Client: The target is a DUF2188 domain-containing protein from a Candidatus Competibacteraceae bacterium: MKTFEQQYPNLTAWIRMYDGWIAIGRDEMSHSLVRVLSPGGLVWESRKTYKSIDDALADADRAVAAEVATY

The starting nanobody, numbered sequentially, is: QVQLVETGGGLVQAGGSLRLSCVASGGTSNIFTVGWFRQAPGKERDFVAGIDWRNGGTYYQDSVKGRFTISRDNAKNTVYLQMNSLKPEDTAVYYCKANYRSDDDPSAVPIVWGRGTLVTVSS

Computed backbone of the complex, before any changes:
């Protein structure tokens, strides 16, 4: 059994270390399945069709890794 | 591809003001967010202020709230950082960053940084 933290370590760091958060599911302003956000605004949003939410979270995890690597 | 160029850095006395500019070009309709970061020697780049391209919402690091103002001029594709009441601890290289979407690759994570502009605040 894997925890969220084990499966998505970069999303975990995003939330715990970078004051970030993740939105899952559509909202009033967006139809993307997953969005990665910071206090400064949207960092990344999913644009693919996914067979599972886990696949979308994996892409979000990769997107955070790319973002933080540039800091 | 989006490109960013910062201007406006320099030497200023504590209590003074500077205005930084970040001019965006290339694919600017794809921008999600533009932010200002700063990097003191030996540290990572730290968030200063950001502006959400979709709704115009602005955000600030706690240490700069009330002193710094981020704004944009859509006609010039320019983001400004007005820095007032500057303190020596504001001394850093200031970078503009954009997060945007690629029209060509929906899995891409395009991130662009400017070259940076040095702000030195003397006592």
């Amino acid at each position: 059994m894997k925890t969220f933290e084990q499966q998505y370590p970069n999303l975990t760091a995003w939330i715990r270390m970078y004051d970030g958060w993740i939105a899952i599911g559509r909202d009033e302003m967006s139809h993307s399945l997953v969005r990665v956000l910071s206090p400064g605004g949207l960092v990344w949003e999913s644009r693919k069709t996914y067979k599972s939410i886990d696949d979308a979270l994996a892409d979000a995890d990769r997107a955070v890794a790319a973002e933080v690597a540039t800091y | 591809q989006v490109q960013l160029v910062e201007t406006g850095g320099g030497l200023v006395q504590a209590g003074g003001s500077l205005r930084l500019s970040c001019v965006a070009s290339g694919g600017t309709s794809n921008i999600f967010t533009v932010g200002w970061f700063r990097q003191a020697p030996g540290k990572e780049r730290d968030f200063v202020a950001g502006i959400d391209w979709r709704n115009g919402g602005t955000y600030y690091q706690d240490s700069v709230k009330g002193r710094f103002t981020i704004s944009r001029d859509n006609a010039k594709n320019t983001v400004y950082l007005q820095m007032n009441s500057l303190k020596p601890e504001d001394t850093a290289v200031y970078y503009c960053k954009a997060n945007y979407r690629s029209d060509d690759d929906p899995s891409a994570v395009p991130i662009v940084w400017g070259r940076g502009t040095l702000v030195t605040v003397s006592s």

Consultant: All structures and binding outcomes here are computed predictions, and none is measured.

Client: In the binder, Gly50 in CDR2 grazes target Gly40, and the backbone of Ser107 in CDR3 hydrogen-bonds to target Arg62. Would a Gly50Leu, Ser107Gln mutant be preferred over the start?

Consultant: No, the start is predicted to bind far better. The mutant has no reliable pose. Leucine may crowd the target's Gly40 loop, but either mutation could be responsible.

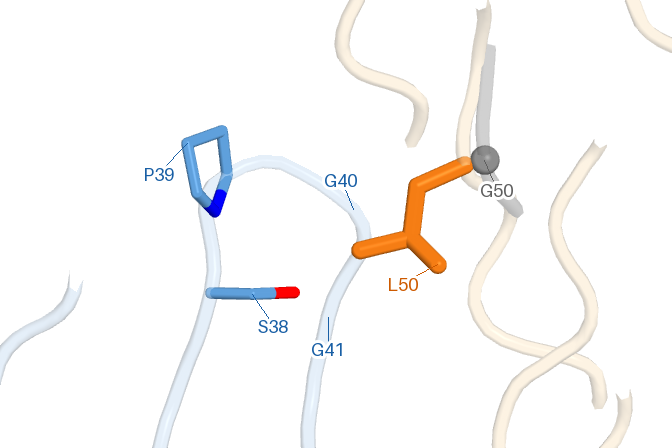
Gly50Leu is overlaid on the earlier pose near target Pro39 and Gly40, with the old side chain gray, the new orange and target residues blue. Each close-up shows one of several predicted models, with close polar atoms joined by dashes; a bond that most other predictions lack is treated as absent in the text.

Client: In CDR3, Lys97 forms a salt bridge with target Glu67, and Asp103 brushes target Arg47. Is Lys97Arg with Asp103Ser an upgrade?

Consultant: No, a large predicted downgrade, with no dependable placement. Arginine keeps the charge, so if it is the cause, its bulkier tip may fit poorly.

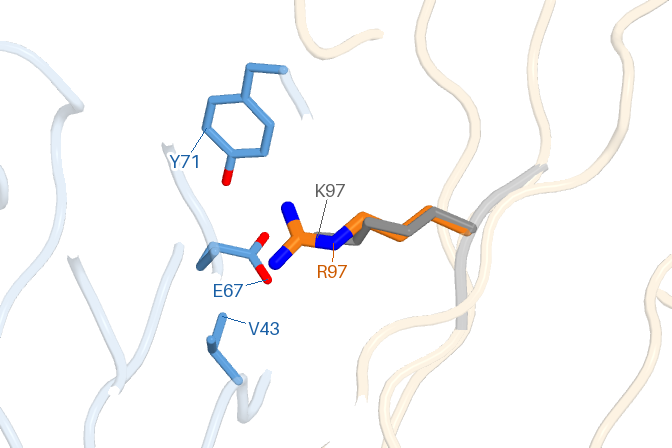
Lys97Arg is overlaid on the earlier pose near target Val43, Glu67 and Tyr71.

Client: Also in CDR3, Asp105 skims target Arg47, while Val109 rests against target Trp44, Ala63 and Ala66. Gain, loss or no change from Asp105Leu with Val109Gly?

Consultant: A predicted loss. The new contacts are uncertain, but glycine plausibly leaves that hydrophobic patch uncovered.

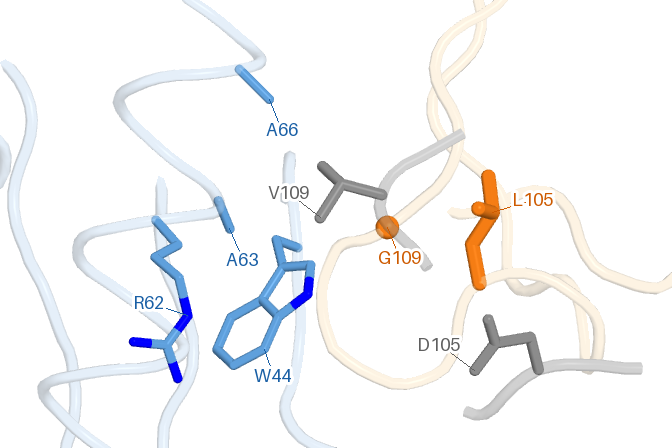
Val109Gly and Asp105Leu appear with target Trp44, Ala63 and Ala66.

Client: CDR2's Tyr59 lies against target Pro39 and Gly40. CDR3's Arg101 pairs with target Glu45 but presses against the similarly charged Arg47. Would Tyr59Val with Arg101Trp likely compromise the binder's hold?

Consultant: Yes, the predicted hold weakens, and no clear pose emerges. Valine may cover the target loop less well than tyrosine's ring, though this pair cannot separate the effects.

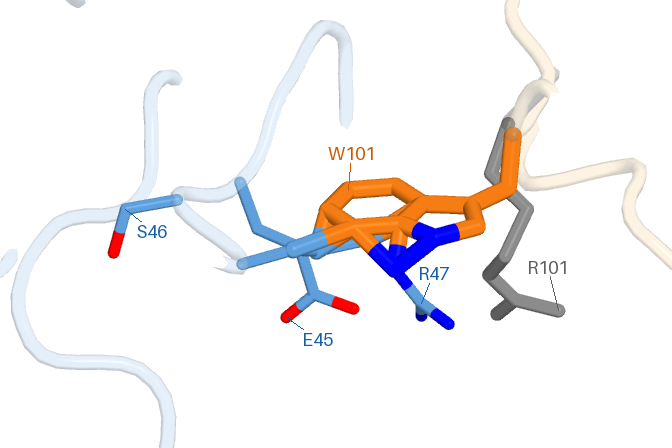
Arg101Trp appears with target Glu45, Ser46 and Arg47.

Client: Back to Gly50, beside target Gly40, and Val109, on the target's Trp44 patch. Would Gly50Gln with Val109Leu be preferred over the running best?

Consultant: No, the start is expected to bind far better. This second replacement of Gly50 also lacks a trustworthy pose, suggesting little room there.

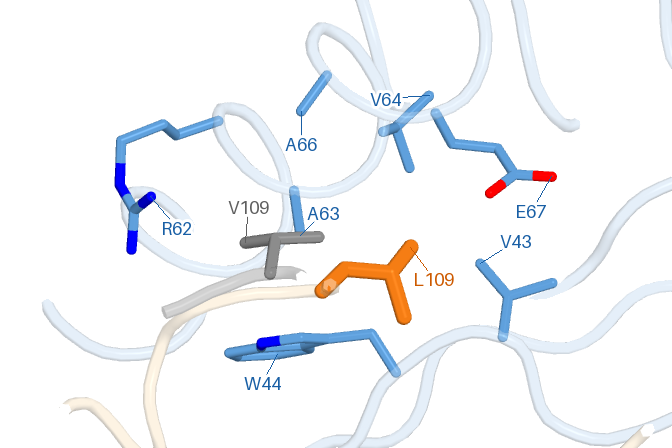
Val109Leu is overlaid on the earlier pose near target Trp44, Ala63 and Ala66.

Client: CDR1's Thr33 touches target Gly41 and hydrogen-bonds to the Leu42 backbone. Is Thr33Asn an upgrade when paired with Arg101Trp, which gives up the bridge to target Glu45?

Consultant: Yes, a large predicted upgrade, and both mutations carry forward. Asn33 bonds to the backbone of target Gly40, and Trp101 lies across target Leu42, Glu45 and Arg47. The ring probably adds buried surface while removing charge repulsion. That casts suspicion on Tyr59Val in the earlier pairing.

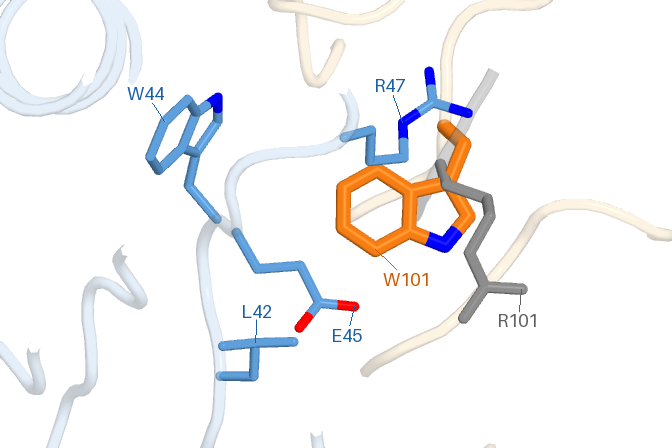
Arg101Trp appears with target Leu42, Trp44, Glu45 and Arg47.

Client: In CDR3, Pro106 touches target Arg47 and Lys48, with a backbone hydrogen bond to the former. Pro110 has no lasting contact. Gain, loss or no change from Pro106Asp with Pro110Leu?

Consultant: A large predicted gain, making this the running best. Asp106 only grazes target Arg47, but Asn99 gains a bond to the backbone of target Val43, Trp101 reaches target Trp44, and Ile111 meets target Ala66. Removing two rigid prolines may let the loop settle differently, despite some lost contacts. Neither mutation can take sole credit.

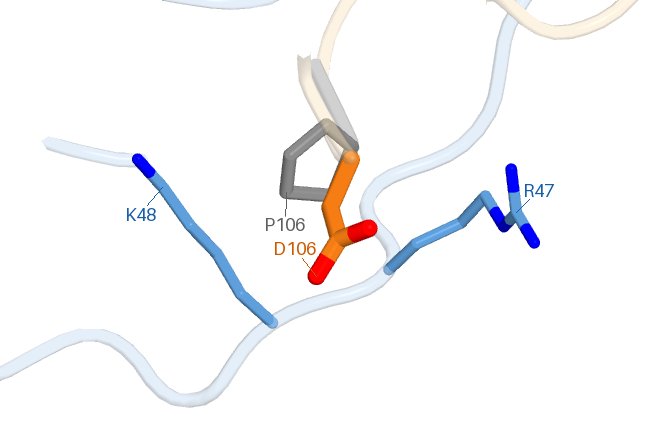
Pro106Asp appears with target Arg47 and Lys48.

Client: CDR1's Phe32 sits against target Leu42 and Val43, and Lys97 still pairs with target Glu67. Would Phe32Tyr with Lys97Arg likely compromise the hold?

Consultant: Yes, severely in the prediction, leaving no credible pose. Lys97Arg is again suspect, although tyrosine's hydroxyl could also suit that hydrophobic spot poorly.

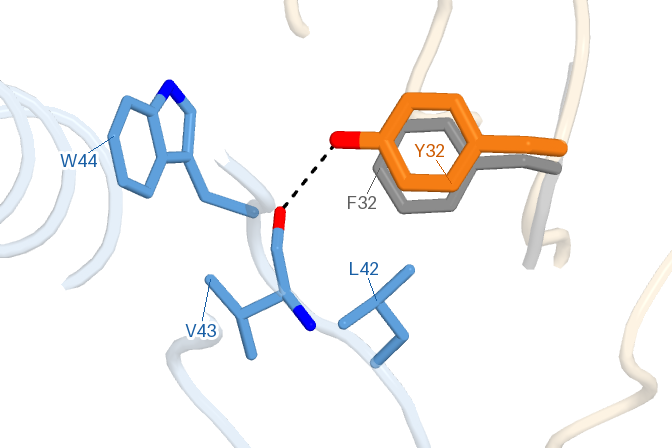
Phe32Tyr appears with target Leu42, Val43 and Trp44.

Client: Tyr59 now covers target Gly40 and Gly41. Ser107 touches target Lys48, and its backbone bonds to target Trp44. Would Tyr59Ser with Ser107Phe be preferred?

Consultant: No, the running best is predicted to bind better. Ser59 bonds to the backbone of target Pro39, and Phe107 leans on target Arg47 and Lys48. These apparently fail to make up for the lost tyrosine packing and contacts with target Trp44.

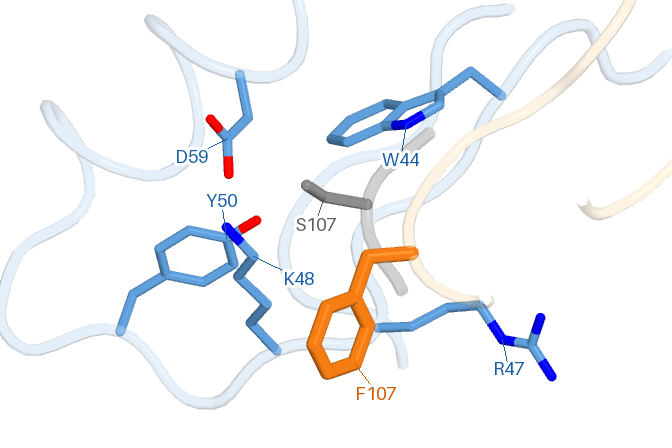
Ser107Phe appears with target Trp44, Arg47 and Lys48.

Client: Phe32 contacts target Leu42 and Val43, while Trp101 spans target Trp44, Glu45 and Arg47. Is Phe32Leu with Trp101Arg an upgrade?

Consultant: No, a large computed downgrade. Leu32 hardly reaches its partners, and Arg101 again puts positive charge beside target Arg47. Binder Arg54 also loses its salt bridge to target Glu45. Losing either ring could contribute.

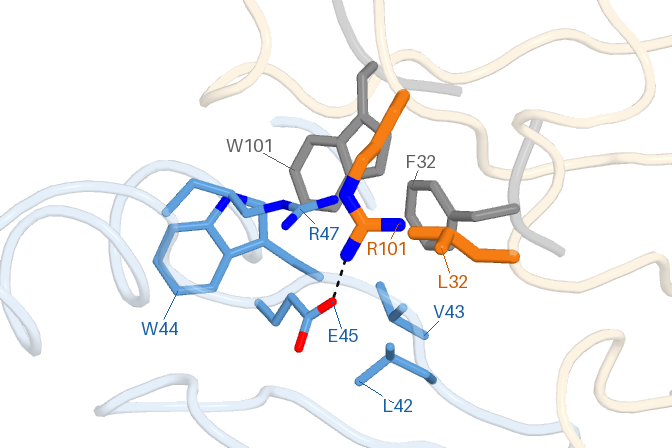
Trp101Arg and Phe32Leu appear with target Leu42, Val43, Glu45 and Arg47.

Client: Asp106 skims target Arg47, and Val109 rests on target Trp44. Gain, loss or no change from Asp106Asn with Val109Tyr?

Consultant: A large predicted loss. Asn106 makes no stable contact, while Tyr109 touches target Val43, Trp44 and Ala63 and adds hydrogen bonds, including to target Glu67. Ser107 loses its bond to target Trp44, but the contacts do not readily explain so large a drop.

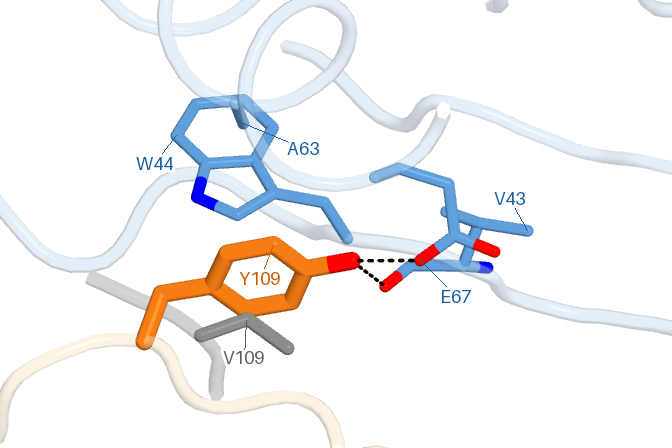
Val109Tyr appears with target Val43, Trp44, Ala63 and Glu67.

Client: With Phe32 on target Leu42 and Val43, and Asn33 bonded to target Gly40, would Phe32Leu with Asn33Thr likely compromise the hold?

Consultant: Yes, the modelled hold is far weaker. Leu32 keeps only target Leu42, whose backbone Thr33 now bonds to, and Trp101 leaves target Trp44. Leucine may be too small to replace the ring.

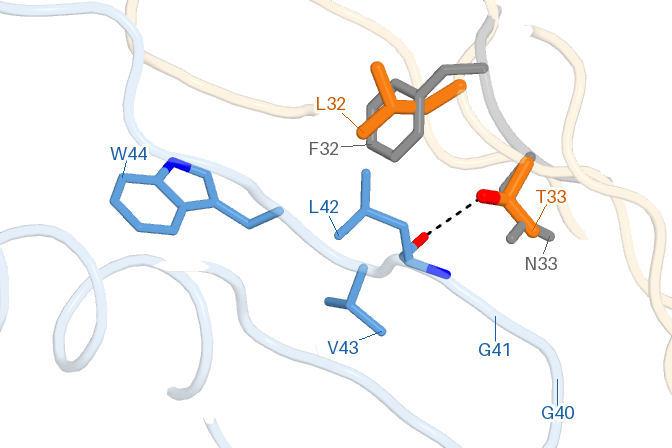
Phe32Leu and Asn33Thr appear with target Gly40, Leu42 and Val43.

Client: Suppose Asn33Thr, at that same contact with target Gly40, comes with Asp103Glu, where the binder has no lasting contact. Would that mutant be preferred?

Consultant: No, neither is predicted to bind better, so the running best stays. Thr33 bonds to the backbone of target Leu42, and Glu103 remains unengaged. This points to Phe32Leu as the previous mutant's problem, and suggests Arg101Trp drove the gain it shared with Thr33Asn.

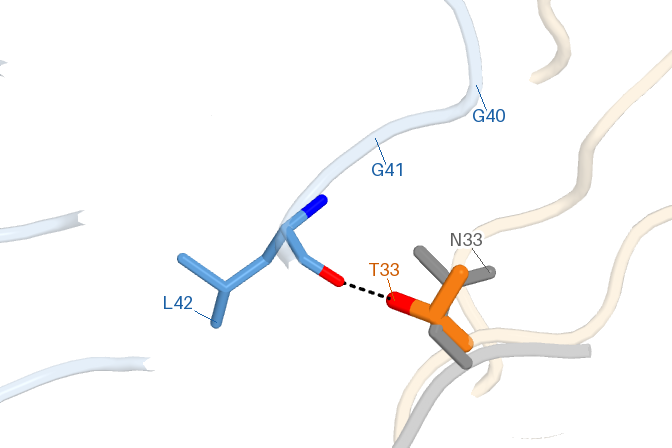
Asn33Thr appears with target Gly40, Gly41 and Leu42.

Client: Gly50 borders target Gly40, and Lys97 bridges to target Glu67. Is Gly50Glu with Lys97Phe an upgrade?

Consultant: No, a steep predicted downgrade, without a reliable pose. Phenylalanine cannot form the salt bridge, and glutamate may crowd the target loop. Either might suffice.

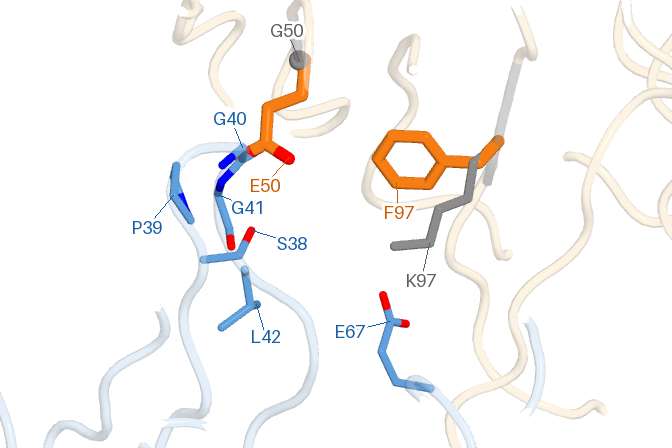
Lys97Phe and Gly50Glu are overlaid on the earlier pose near target Gly40 and Glu67.

Client: CDR2's Asn55 brushes target Met29, and Ser107 contacts target Trp44 and Lys48. Gain, loss or no change from Asn55Thr with Ser107Tyr?

Consultant: Essentially no predicted change, so neither is kept. Thr55 has no steady partner. Tyr107 retains the backbone bond to target Trp44 and lies against target Arg47 and Lys48. A ring seems tolerable here, making Tyr59Ser the likelier cause of the loss seen with Ser107Phe.

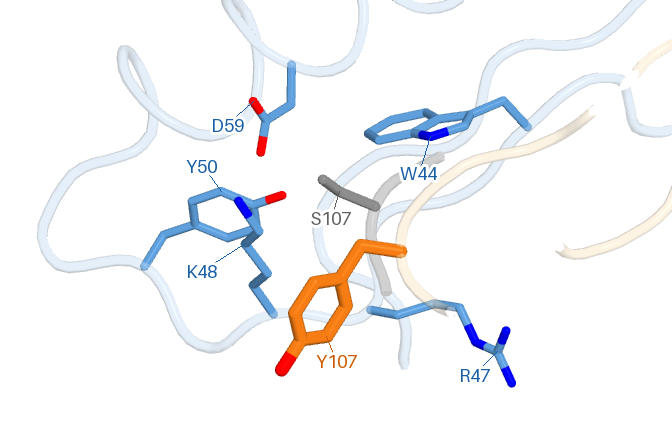
Ser107Tyr appears with target Trp44, Arg47 and Lys48.

Client: Asn55 just reaches target Met29, while Asn99 hydrogen-bonds to target Glu67 and the Val43 backbone. Would Asn55Tyr with Asn99Gln likely compromise the hold?

Consultant: Yes, the expected hold is far weaker. Tyr55 gains contacts with target Met29, Ser30 and Leu42, but Gln99 keeps only the bond to target Glu67. The longer amide may be unable to link both partners, though its effect is not isolated.

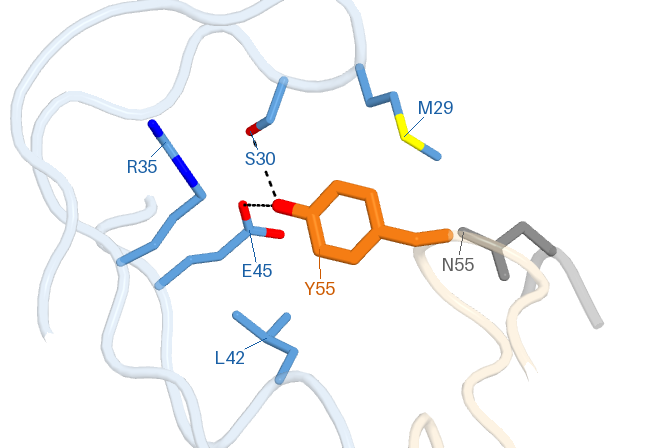
Asn55Tyr appears near target Met29, Ser30 and Leu42, with the old binder overlaid on the new pose.

Client: Gly50 grazes target Gly40, and Trp101 covers target Trp44, Glu45 and Arg47. Would Gly50Gln with Trp101Asn be preferred?

Consultant: No, the running best is predicted to bind far better. The mutant's placement is uncertain, but crowding at position 50 and lost aromatic packing are both plausible causes.

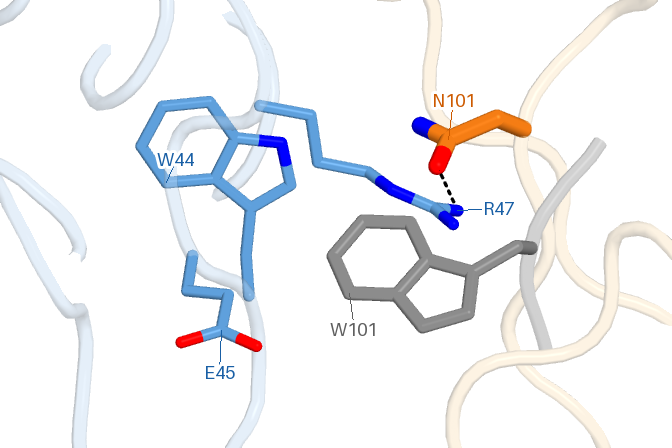
Trp101Asn appears with target Trp44, Glu45 and Arg47.

Client: Which design is best overall?

Consultant: The one carrying Thr33Asn, Arg101Trp, Pro106Asp and Pro110Leu, which has a confidently modelled interface and is predicted to bind far better than the start: QVQLVETGGGLVQAGGSLRLSCVASGGTSNIFNVGWFRQAPGKERDFVAGIDWRNGGTYYQDSVKGRFTISRDNAKNTVYLQMNSLKPEDTAVYYCKANYWSDDDDSAVLIVWGRGTLVTVSS

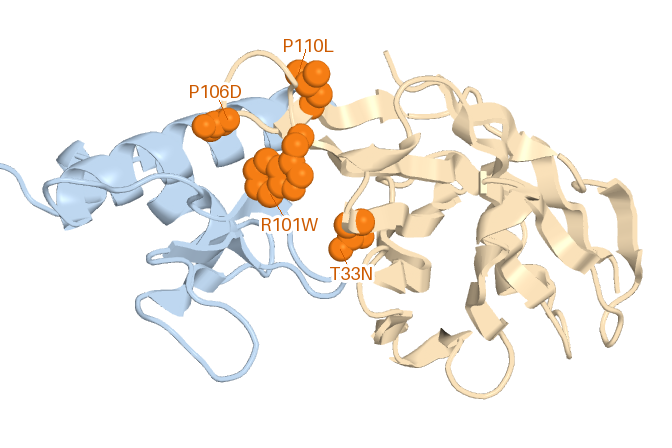
The final complex shows the target in pale blue and the binder in pale orange, with mutated side chains as orange spheres.

Client: What does this target want from a binder?

Consultant: The predictions favor aromatic cover from binder Phe32 and Trp101 along the target's Leu42 to Arg47 stretch, and from Tyr59 over its Gly40 loop, with tiny Gly50 nearby. They favor positive Lys97 and the short amide of Asn99 facing target Glu67, compact hydrophobic Val109 on target Trp44, and Asp106 with Leu110 in place of the prolines. Binder Phe47, Arg54, Ile111 and Trp113 also make modelled contacts but are untested, while positions 33, 103 and 107 appear more tolerant.

They disfavor mutants that add bulk at binder position 50, drop the rings at 32, 59 or 101, or replace Lys97, Asn99 or Val109, even when new contacts appear. Since the mutations come in pairs, each single-position preference remains an inference.